Substitutions in a minibinder against ribose 5-phosphate isomerase B

The binder covered a patch of ribose 5-phosphate isomerase B formed by the exposed face of a helix, the loop and strand following it, and the charged edge of a neighbouring helix. All structures and binding outcomes here were computed, and none came from an assay.

Target sequence: MPKLFIASDHTGFALKGELVSYVGLLGYEVEDLGAHELDPGDDYPDVVTPCALKVTQTPGSLGIVIGGSGQGEAMCANRVKGARAAIFYGQAQAIGAIDAQGAPSLDGFDIVRLAREHNDANILSLAARFITIEDAREAVRIFIETPFTAEERHVRRIGKF

Starting binder, 63 residues in three helices and their loops: MSEFIHRLGLTLEEKAQLSDEEFEEWVKFVYKAYNLGKPFDEEDFQRQLQEARDIFREQQERR

The two are predicted to dock like this:
């Protein structure tokens, strides 16, 4: 079972609280790295960078970072060596097969499954202004439950990051 | 009481070993851990406990 780290500035503060409760009830240990109080003047790198560092320093762990669009948080996290942040900003229907083997789309969360299965994403960045609590819960559940497949081509490509 | 009801992380197998009373005690432990510094809110806890039971049922159904 992975240990989880979670962080957000003011824009994801309420969603962070909901997700901490949800993943705790799923049976995962979660460490909340802040913000611990709603502060409209806070800056997301002050919590996102420590979260990404915790993930890269804790083998087998995963991180969740939350912002308005999730874009700056993912960019910030990806500046930390060994962090692999992917963004979820809403359900996205595949327009065809989801991989080179022709696998069909399951639902609008395939992009989260692929981030794990193909890219070994260890951080999920959530766009609190663009997703419902229900979709955030589902994206997070899928993210933490989906394994990396560790196929040679994926490992090789990730090794070039 | 099972030895793991005061641990934040439980596997599905460990949750399945809990009696109804042990499960509630585990949920209460998790609730208190993530609401430190706040007065215990019984109504909110009962809502979380019901949600925890629903989540556990869903986890078992996906197995």
């Amino acid at each position: 079972m992975p240990k989880l780290f979670i962080a957000s500035d003011h824009t994801g503060f309420a969603l962070k609280g909901e997700l901490v409760s949800y993943v705790g009830l799923l049976g995962y240990e979660v460490e909340d790295l802040g913000a611990h109080e709603l502060d409209p003047g806070d800056d997301y790198p002050d919590v996102v960078t420590p979260c990404a560092l915790k993930v890269t320093q804790t083998p087998g762990s995963l991180g969740i970072v939350i912002g308005g669009s999730g874009q700056g948080e993912a960019m910030c996290a990806n500046r930390v060596k060994g962090a692999r942040a992917a963004i979820f900003y809403g359900q996205a229907q595949a327009i065809g097969a989801i991989d080179a083997q022709g696998a069909p789309s399951l639902d609008g969360f395939d992009i989260v499954r692929l981030a794990r299965e193909h890219n070994d994403a260890n951080i999920l960045s959530l766009a609190a202004r663009f997703i419902t609590i229900e979709d955030a819960r589902e994206a997070v559940r899928i993210f933490i439950e989906t394994p990396f497949t560790a196929e040679e081509r994926h490992v090789r490509r990730i090794g070039k990051f | 009481m099972s030895e793991f009801i005061h641990r934040l992380g439980l596997t599905l197998e460990e949750k399945a070993q809990l009696s109804d009373e042990e499960f509630e005690e585990w949920v209460k432990f998790v609730y208190k851990a993530y609401n430190l510094g706040k007065p215990f809110d019984e109504e909110d806890f009962q809502r979380q406990l019901q949600e925890a039971r629903d989540i556990f049922r869903e986890q078992q159904e996906r197995r």

Each variant was built on the best design so far, the incumbent, and compared with it.

The first variant, Q48S+E51L, altered the binder's third helix, where Gln48 grazed target Ser21 and Leu25, and Glu51 formed a salt bridge with target Arg137. With this pair, the binder was predicted to hold the target far more tightly, and both substitutions were carried forward. Leu51 packed against target Leu25, which Ser48 still brushed. Covering that exposed leucine was probably worth more than a solvated salt bridge, although neither substitution was tested alone.

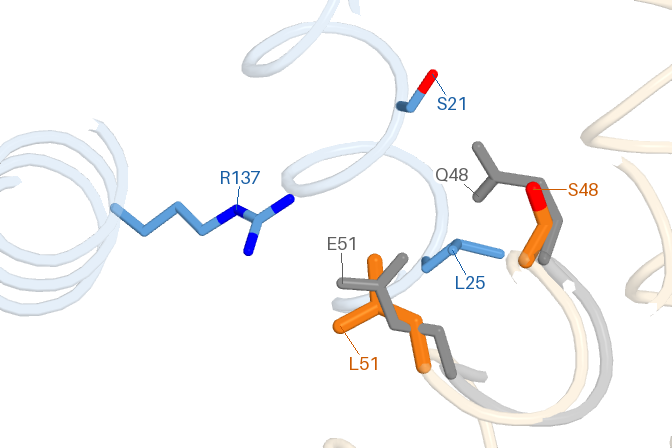
Q48S and E51L beside target Ser21, Leu25 and Arg137, with old side chains gray, new ones orange and target residues blue. Only one of the repeated predictions is pictured each time, with dashes for its possible hydrogen bonds; a bond that most other predictions lack is treated as absent in the text.

Y34E+I55Y replaced binder Tyr34, which lay against target Val20 and Val30 and hydrogen-bonded to the latter's backbone, and binder Ile55, which nestled against target Tyr22, Leu25 and Leu26. Predicted binding worsened sharply. No reliable pose emerged, but a carboxylate beside valines and a bulky ring among leucines could each have been costly.

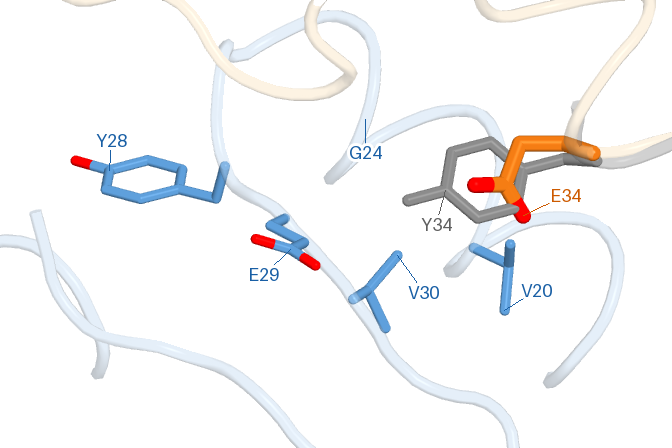
Y34E superposed on the incumbent's pose, near target Val20, Gly24 and Val30.

Y34G+S48Q removed the same tyrosine side chain and restored glutamine at binder Ser48, which had just reached target Leu25. Computed affinity fell steeply relative to the incumbent. Gly34 only skimmed the target helix, while Gln48 leaned on target Leu25 and binder Val30 reached target Ser21. The binder's N-terminal loop lost its contacts with target Met1, Gly27 and Glu29, suggesting that the binder had shifted at the loop's expense.

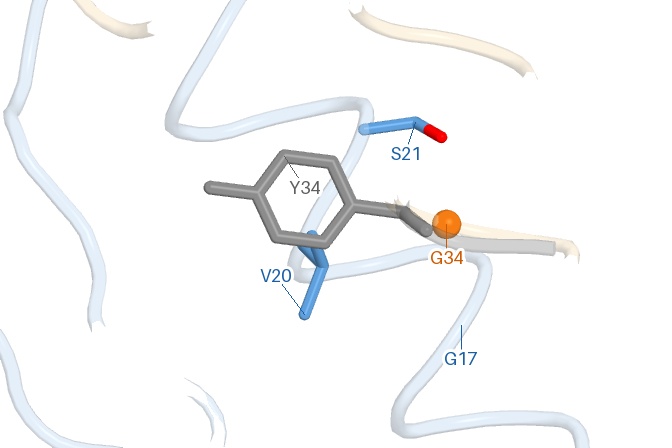
Y34G near target Gly17, Val20 and Ser21, with the old binder superposed on the new pose.

L10F+Y34G paired that glycine with a substitution at binder Leu10, whose backbone hydrogen-bonded to that of target Gly27. The target was predicted to find this a tighter partner, and it became the incumbent, retaining Ser48 and Leu51. Phe10 kept the backbone bond, and binder Gly9 added one to target Tyr28. Binder Leu8 moved from target Glu29 to target Val30, and binder Val30 gained target Ser21, though packing on target Met1 and Gly27 diminished. Since Y34G had just appeared in a losing pair, its effect evidently depended on context. Perhaps glycine let the helices approach while phenylalanine steadied the loop.

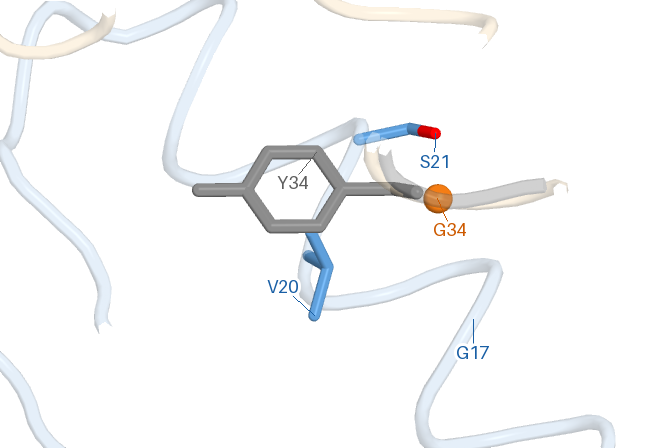
Y34G facing target Gly17, Val20 and Ser21, with the old binder superposed on the new pose.

L8Y+R62A changed opposite ends of the binder. Leu8 had rested on target Val30, and Arg62 had paired with target Glu145 while lying near target Arg141. The modelled binder appeared to bind much less tightly and could not be placed with confidence. Any relief of repulsion between the arginines was presumably outweighed by the lost salt bridge, a poorly fitting tyrosine, or both.

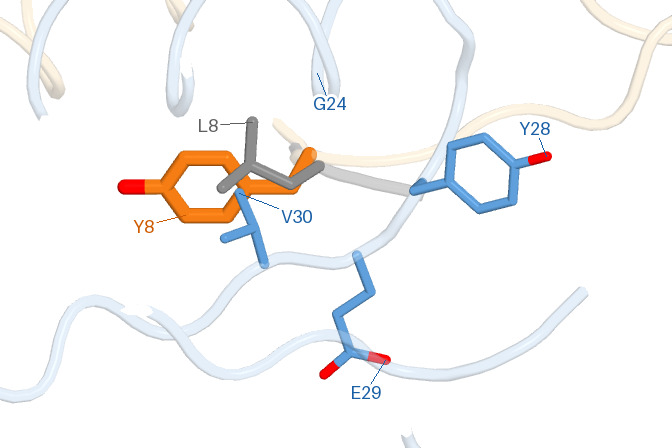
L8Y superposed on the incumbent's pose, near target Tyr28, Glu29 and Val30.

F10L+L18M involved binder Phe10, backbone-bonded to target Gly27, and binder Leu18, which had no consistent target contact. Computed binding deteriorated greatly, leaving no dependable pose. The contacts did not explain this, since leucine could make the same backbone bond. Either side chain may have mattered to the binder's own shape.

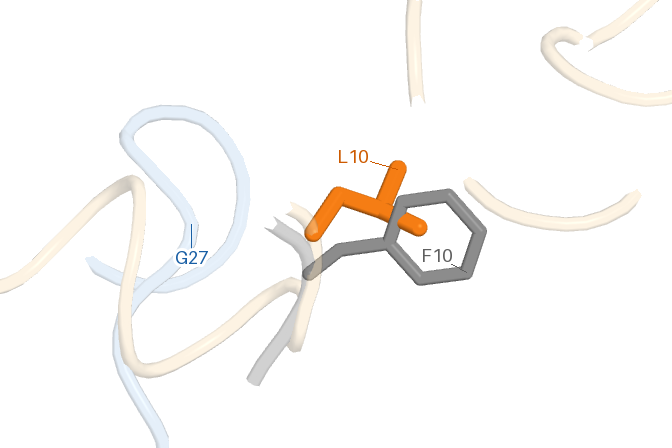
F10L superposed on the incumbent's pose, beside target Gly27.

G34Y+A52I enlarged binder Gly34, which skimmed target Gly17, Val20 and Ser21, and binder Ala52, which sat against target Leu25. Predicted affinity dropped far below the incumbent's, and the placement was uncertain. Tyrosine had been accommodated earlier, so either the adjusted interface no longer had room for it or, just as plausibly, the branched isoleucine crowded target Leu25.

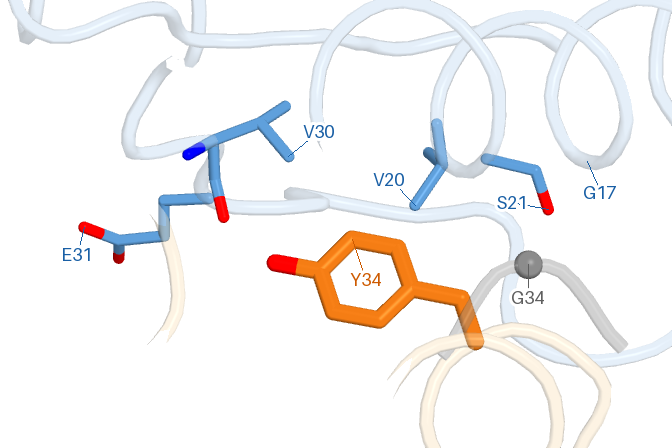
G34Y superposed on the incumbent's pose, near target Gly17, Val20, Ser21 and Val30.

G9D+K15F altered binder Gly9 and Lys15, which hydrogen-bonded to the backbones of target Tyr28 and Leu25, respectively. The prediction was for a much looser partner, with no settled pose. Phenylalanine could not replace lysine as a donor to a carbonyl at the helix end, and aspartate may have strained the loop or repelled target Glu29.

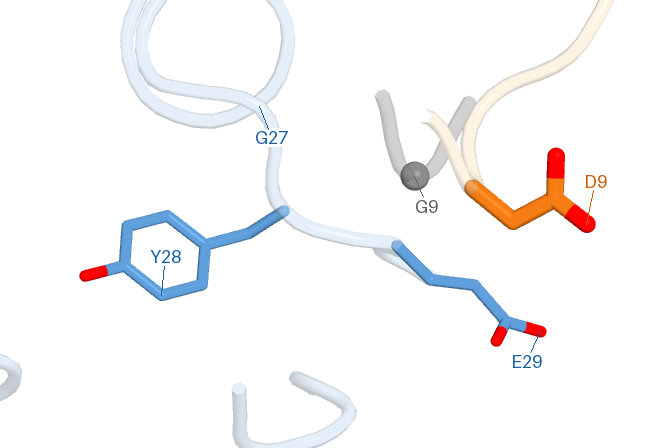
G9D superposed on the incumbent's pose, near target Gly27, Tyr28 and Glu29.

K15H+I55V shortened both the binder lysine that reached the backbone of target Leu25 and the isoleucine lodged against target Tyr22, Leu25 and Leu26. With these, the binder was expected to bind far more weakly. No trustworthy pose was available, but histidine may have fallen short of the carbonyl, and valine may have left a hydrophobic gap.

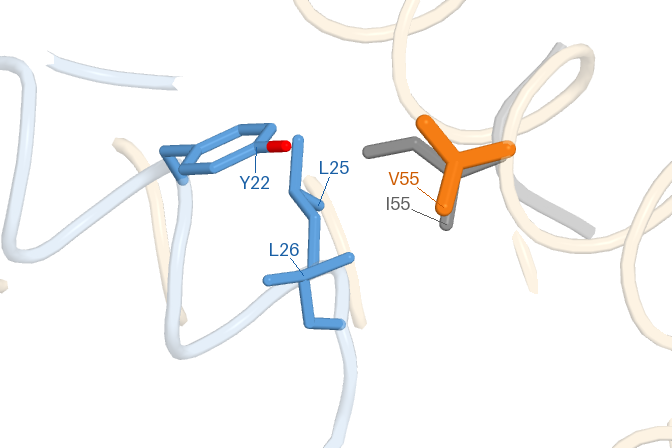
I55V superposed on the incumbent's pose, against target Tyr22, Leu25 and Leu26.

K15Y+I55L revisited the same hydrogen bond and hydrophobic contact. Modelled binding became much worse, without a well-defined complex. Leucine preserved isoleucine's volume and hydrophobicity, so any cost there probably came from its different branching, though tyrosine in place of lysine could have accounted for the whole loss.

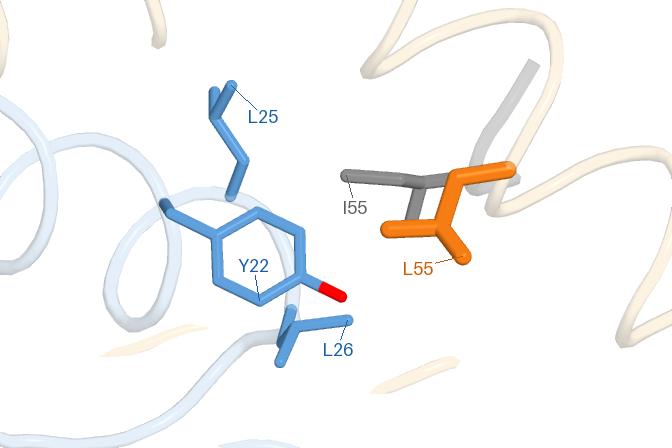
I55L superposed on the incumbent's pose, against target Tyr22, Leu25 and Leu26.

L8N+V30F replaced binder Leu8, which touched Val30 on the target strand, and the binder's own Val30, which lay over target Ser21, Gly24 and Leu25. Computed affinity decreased greatly, and no convincing pose remained. Asparagine offered little nonpolar surface, and a phenyl ring may have propped the helices apart where the target's glycine had allowed close approach.

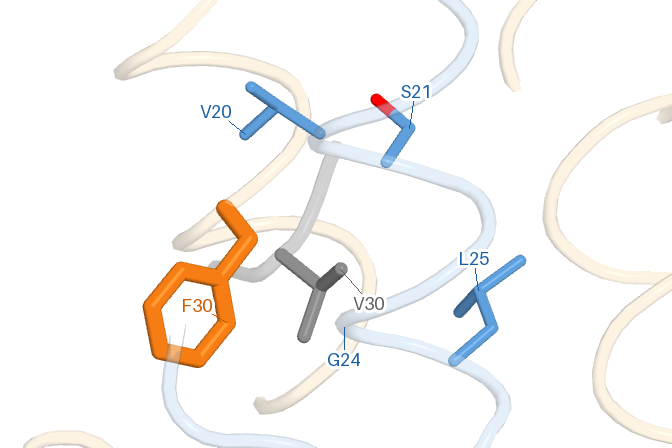
V30F superposed on the incumbent's pose, near target Ser21, Gly24 and Leu25.

F10L+I55M changed the binder loop residue bonded to target Gly27 and the isoleucine against target Tyr22, Leu25 and Leu26. The target was expected to find this a far looser partner, and the binding geometry was unresolved. Flexible methionine may have cost more to order than isoleucine, but its effect could not be separated from the loss of Phe10.

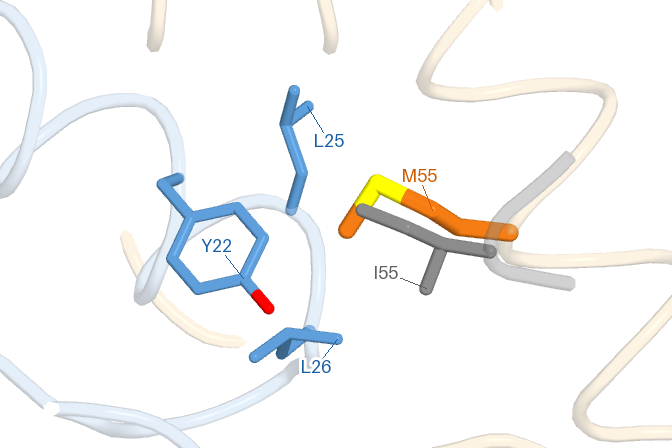
I55M beside target Tyr22, Leu25 and Leu26.

T11I+I55W combined a substitution at binder Thr11, in glancing contact with target Met1, with another at that same packed isoleucine. The binder appeared, in the calculation, to hold on much less tightly. With no secure pose, the simplest inference was that tryptophan overfilled the space beside the target's leucines, although Ile11 might also have disturbed the binder loop.

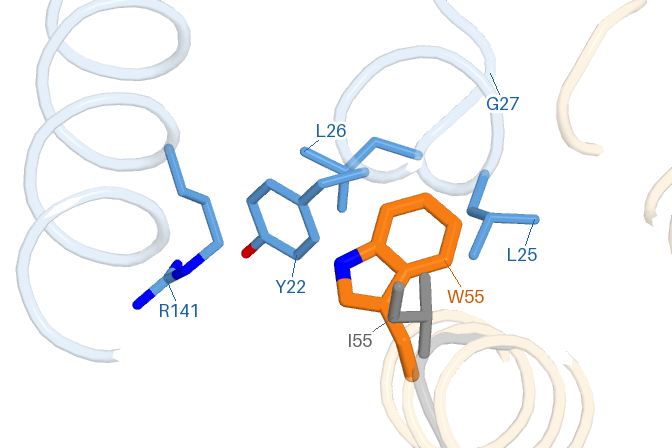
I55W superposed on the incumbent's pose, near target Tyr22, Leu25, Leu26 and Arg141.

F10L+G34S altered binder Phe10, at target Gly27, and binder Gly34, close to target Gly17, Val20 and Ser21. Predicted binding suffered badly, and the binder had no definite placement. Even serine might have been too large between the helices, but F10L, already present in other losing pairs, was an equally good suspect.

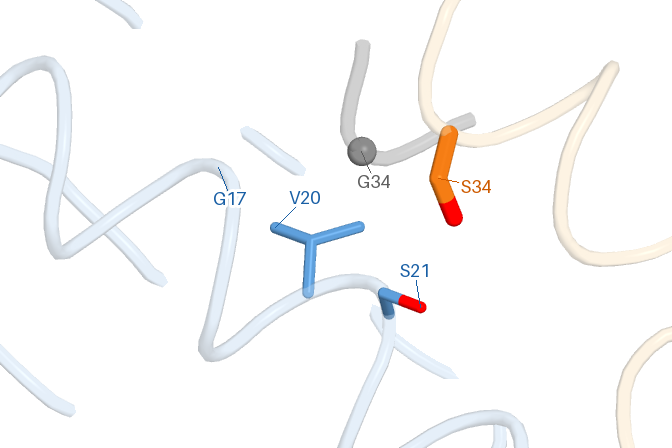
G34S beside target Gly17, Val20 and Ser21.

G9S+I55Y gave a side chain to the binder glycine bonded to target Tyr28 and put a ring where Ile55 met target Tyr22, Leu25 and Leu26. Modelled affinity fell a long way, with no reliable structure to inspect. I55Y had now fared poorly alongside different substitutions, which suggested crowding without proving it.

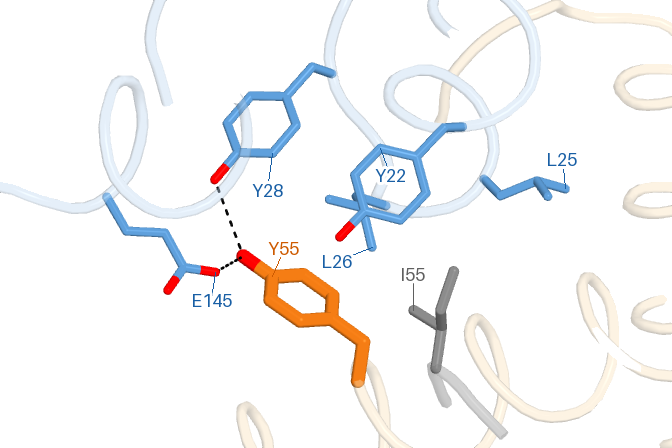
I55Y among target Tyr22, Leu25, Leu26, Tyr28 and Glu145.

G9S+V30Q joined the same loop substitution to one at binder Val30, which covered target Ser21, Gly24 and Leu25. This made a much looser partner in the prediction. Ser9 lost the backbone bond to target Tyr28, Gln30 merely grazed target Gly24, and binder Leu8 slipped from target Val30 back to Glu29. Binder Lys15 gained a hydrogen bond to the backbone of target Leu26 and binder Trp26 reached target Gly27, apparently too little to offset the loosened loop and helix packing.

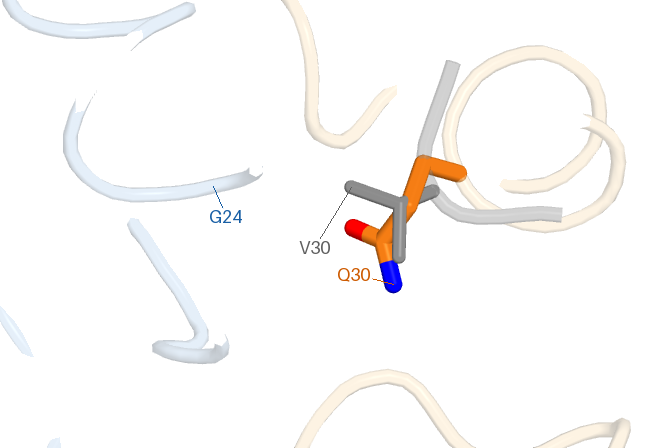
V30Q beside target Gly24, with the old binder superposed on the new pose.

F10L+S48H replaced binder Phe10, bonded to target Gly27, and binder Ser48, at the fringe of target Leu25. The binder was predicted to bind far less tightly. His48 hydrogen-bonded to target Glu18, but Leu10 only brushed target Gly24 and Gly27, and the loop's backbone bonds to target Gly27 and Tyr28 were gone. A peripheral polar contact seemed a poor exchange for that pairing.

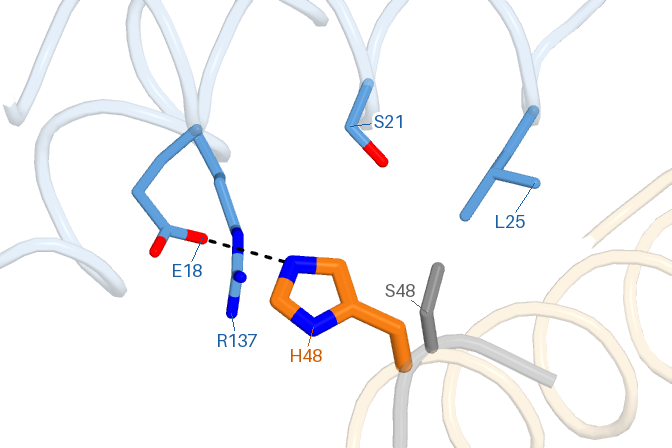
S48H near target Glu18, Ser21, Leu25 and Arg137.

The best design overall was L10F+Y34G+Q48S+E51L, which ranked far above the start in predicted binding and had a confidently modelled interface.

Final sequence: MSEFIHRLGFTLEEKAQLSDEEFEEWVKFVYKAGNLGKPFDEEDFQRSLQLARDIFREQQERR

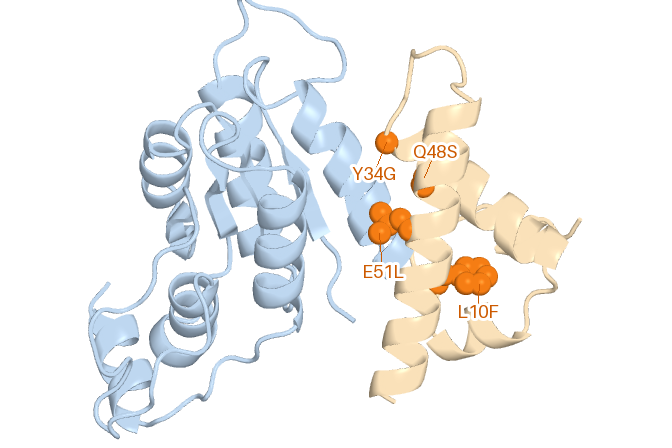
The whole final complex, with the target pale blue, the binder pale orange and side chains that differ from the start as orange spheres.

The predictions favored a binder that surrounded target Leu25 with nonpolar side chains, here the binder's Trp26, Val27, Val30, Leu51, Ala52 and Ile55. They also favored backbone pairing with target Gly27 and Tyr28, best supported by glycine at binder position 9 and phenylalanine at 10, with Leu8 against the target strand. In that setting, glycine suited binder position 34, and a small serine served at 48. Around the rim, binder Lys15 and Gln59 hydrogen-bonded to the backbones of target Leu25 and Leu26, and binder Arg62 paired with target Glu145.

Because substitutions came in pairs, individual blame remained tentative. Still, the predictions argued against giving binder Gly9 a side chain, returning Phe10 to leucine, making Lys15 aromatic, placing bulky or polar residues at binder positions 8 and 30, or exchanging Ile55 even for a close hydrophobic relative.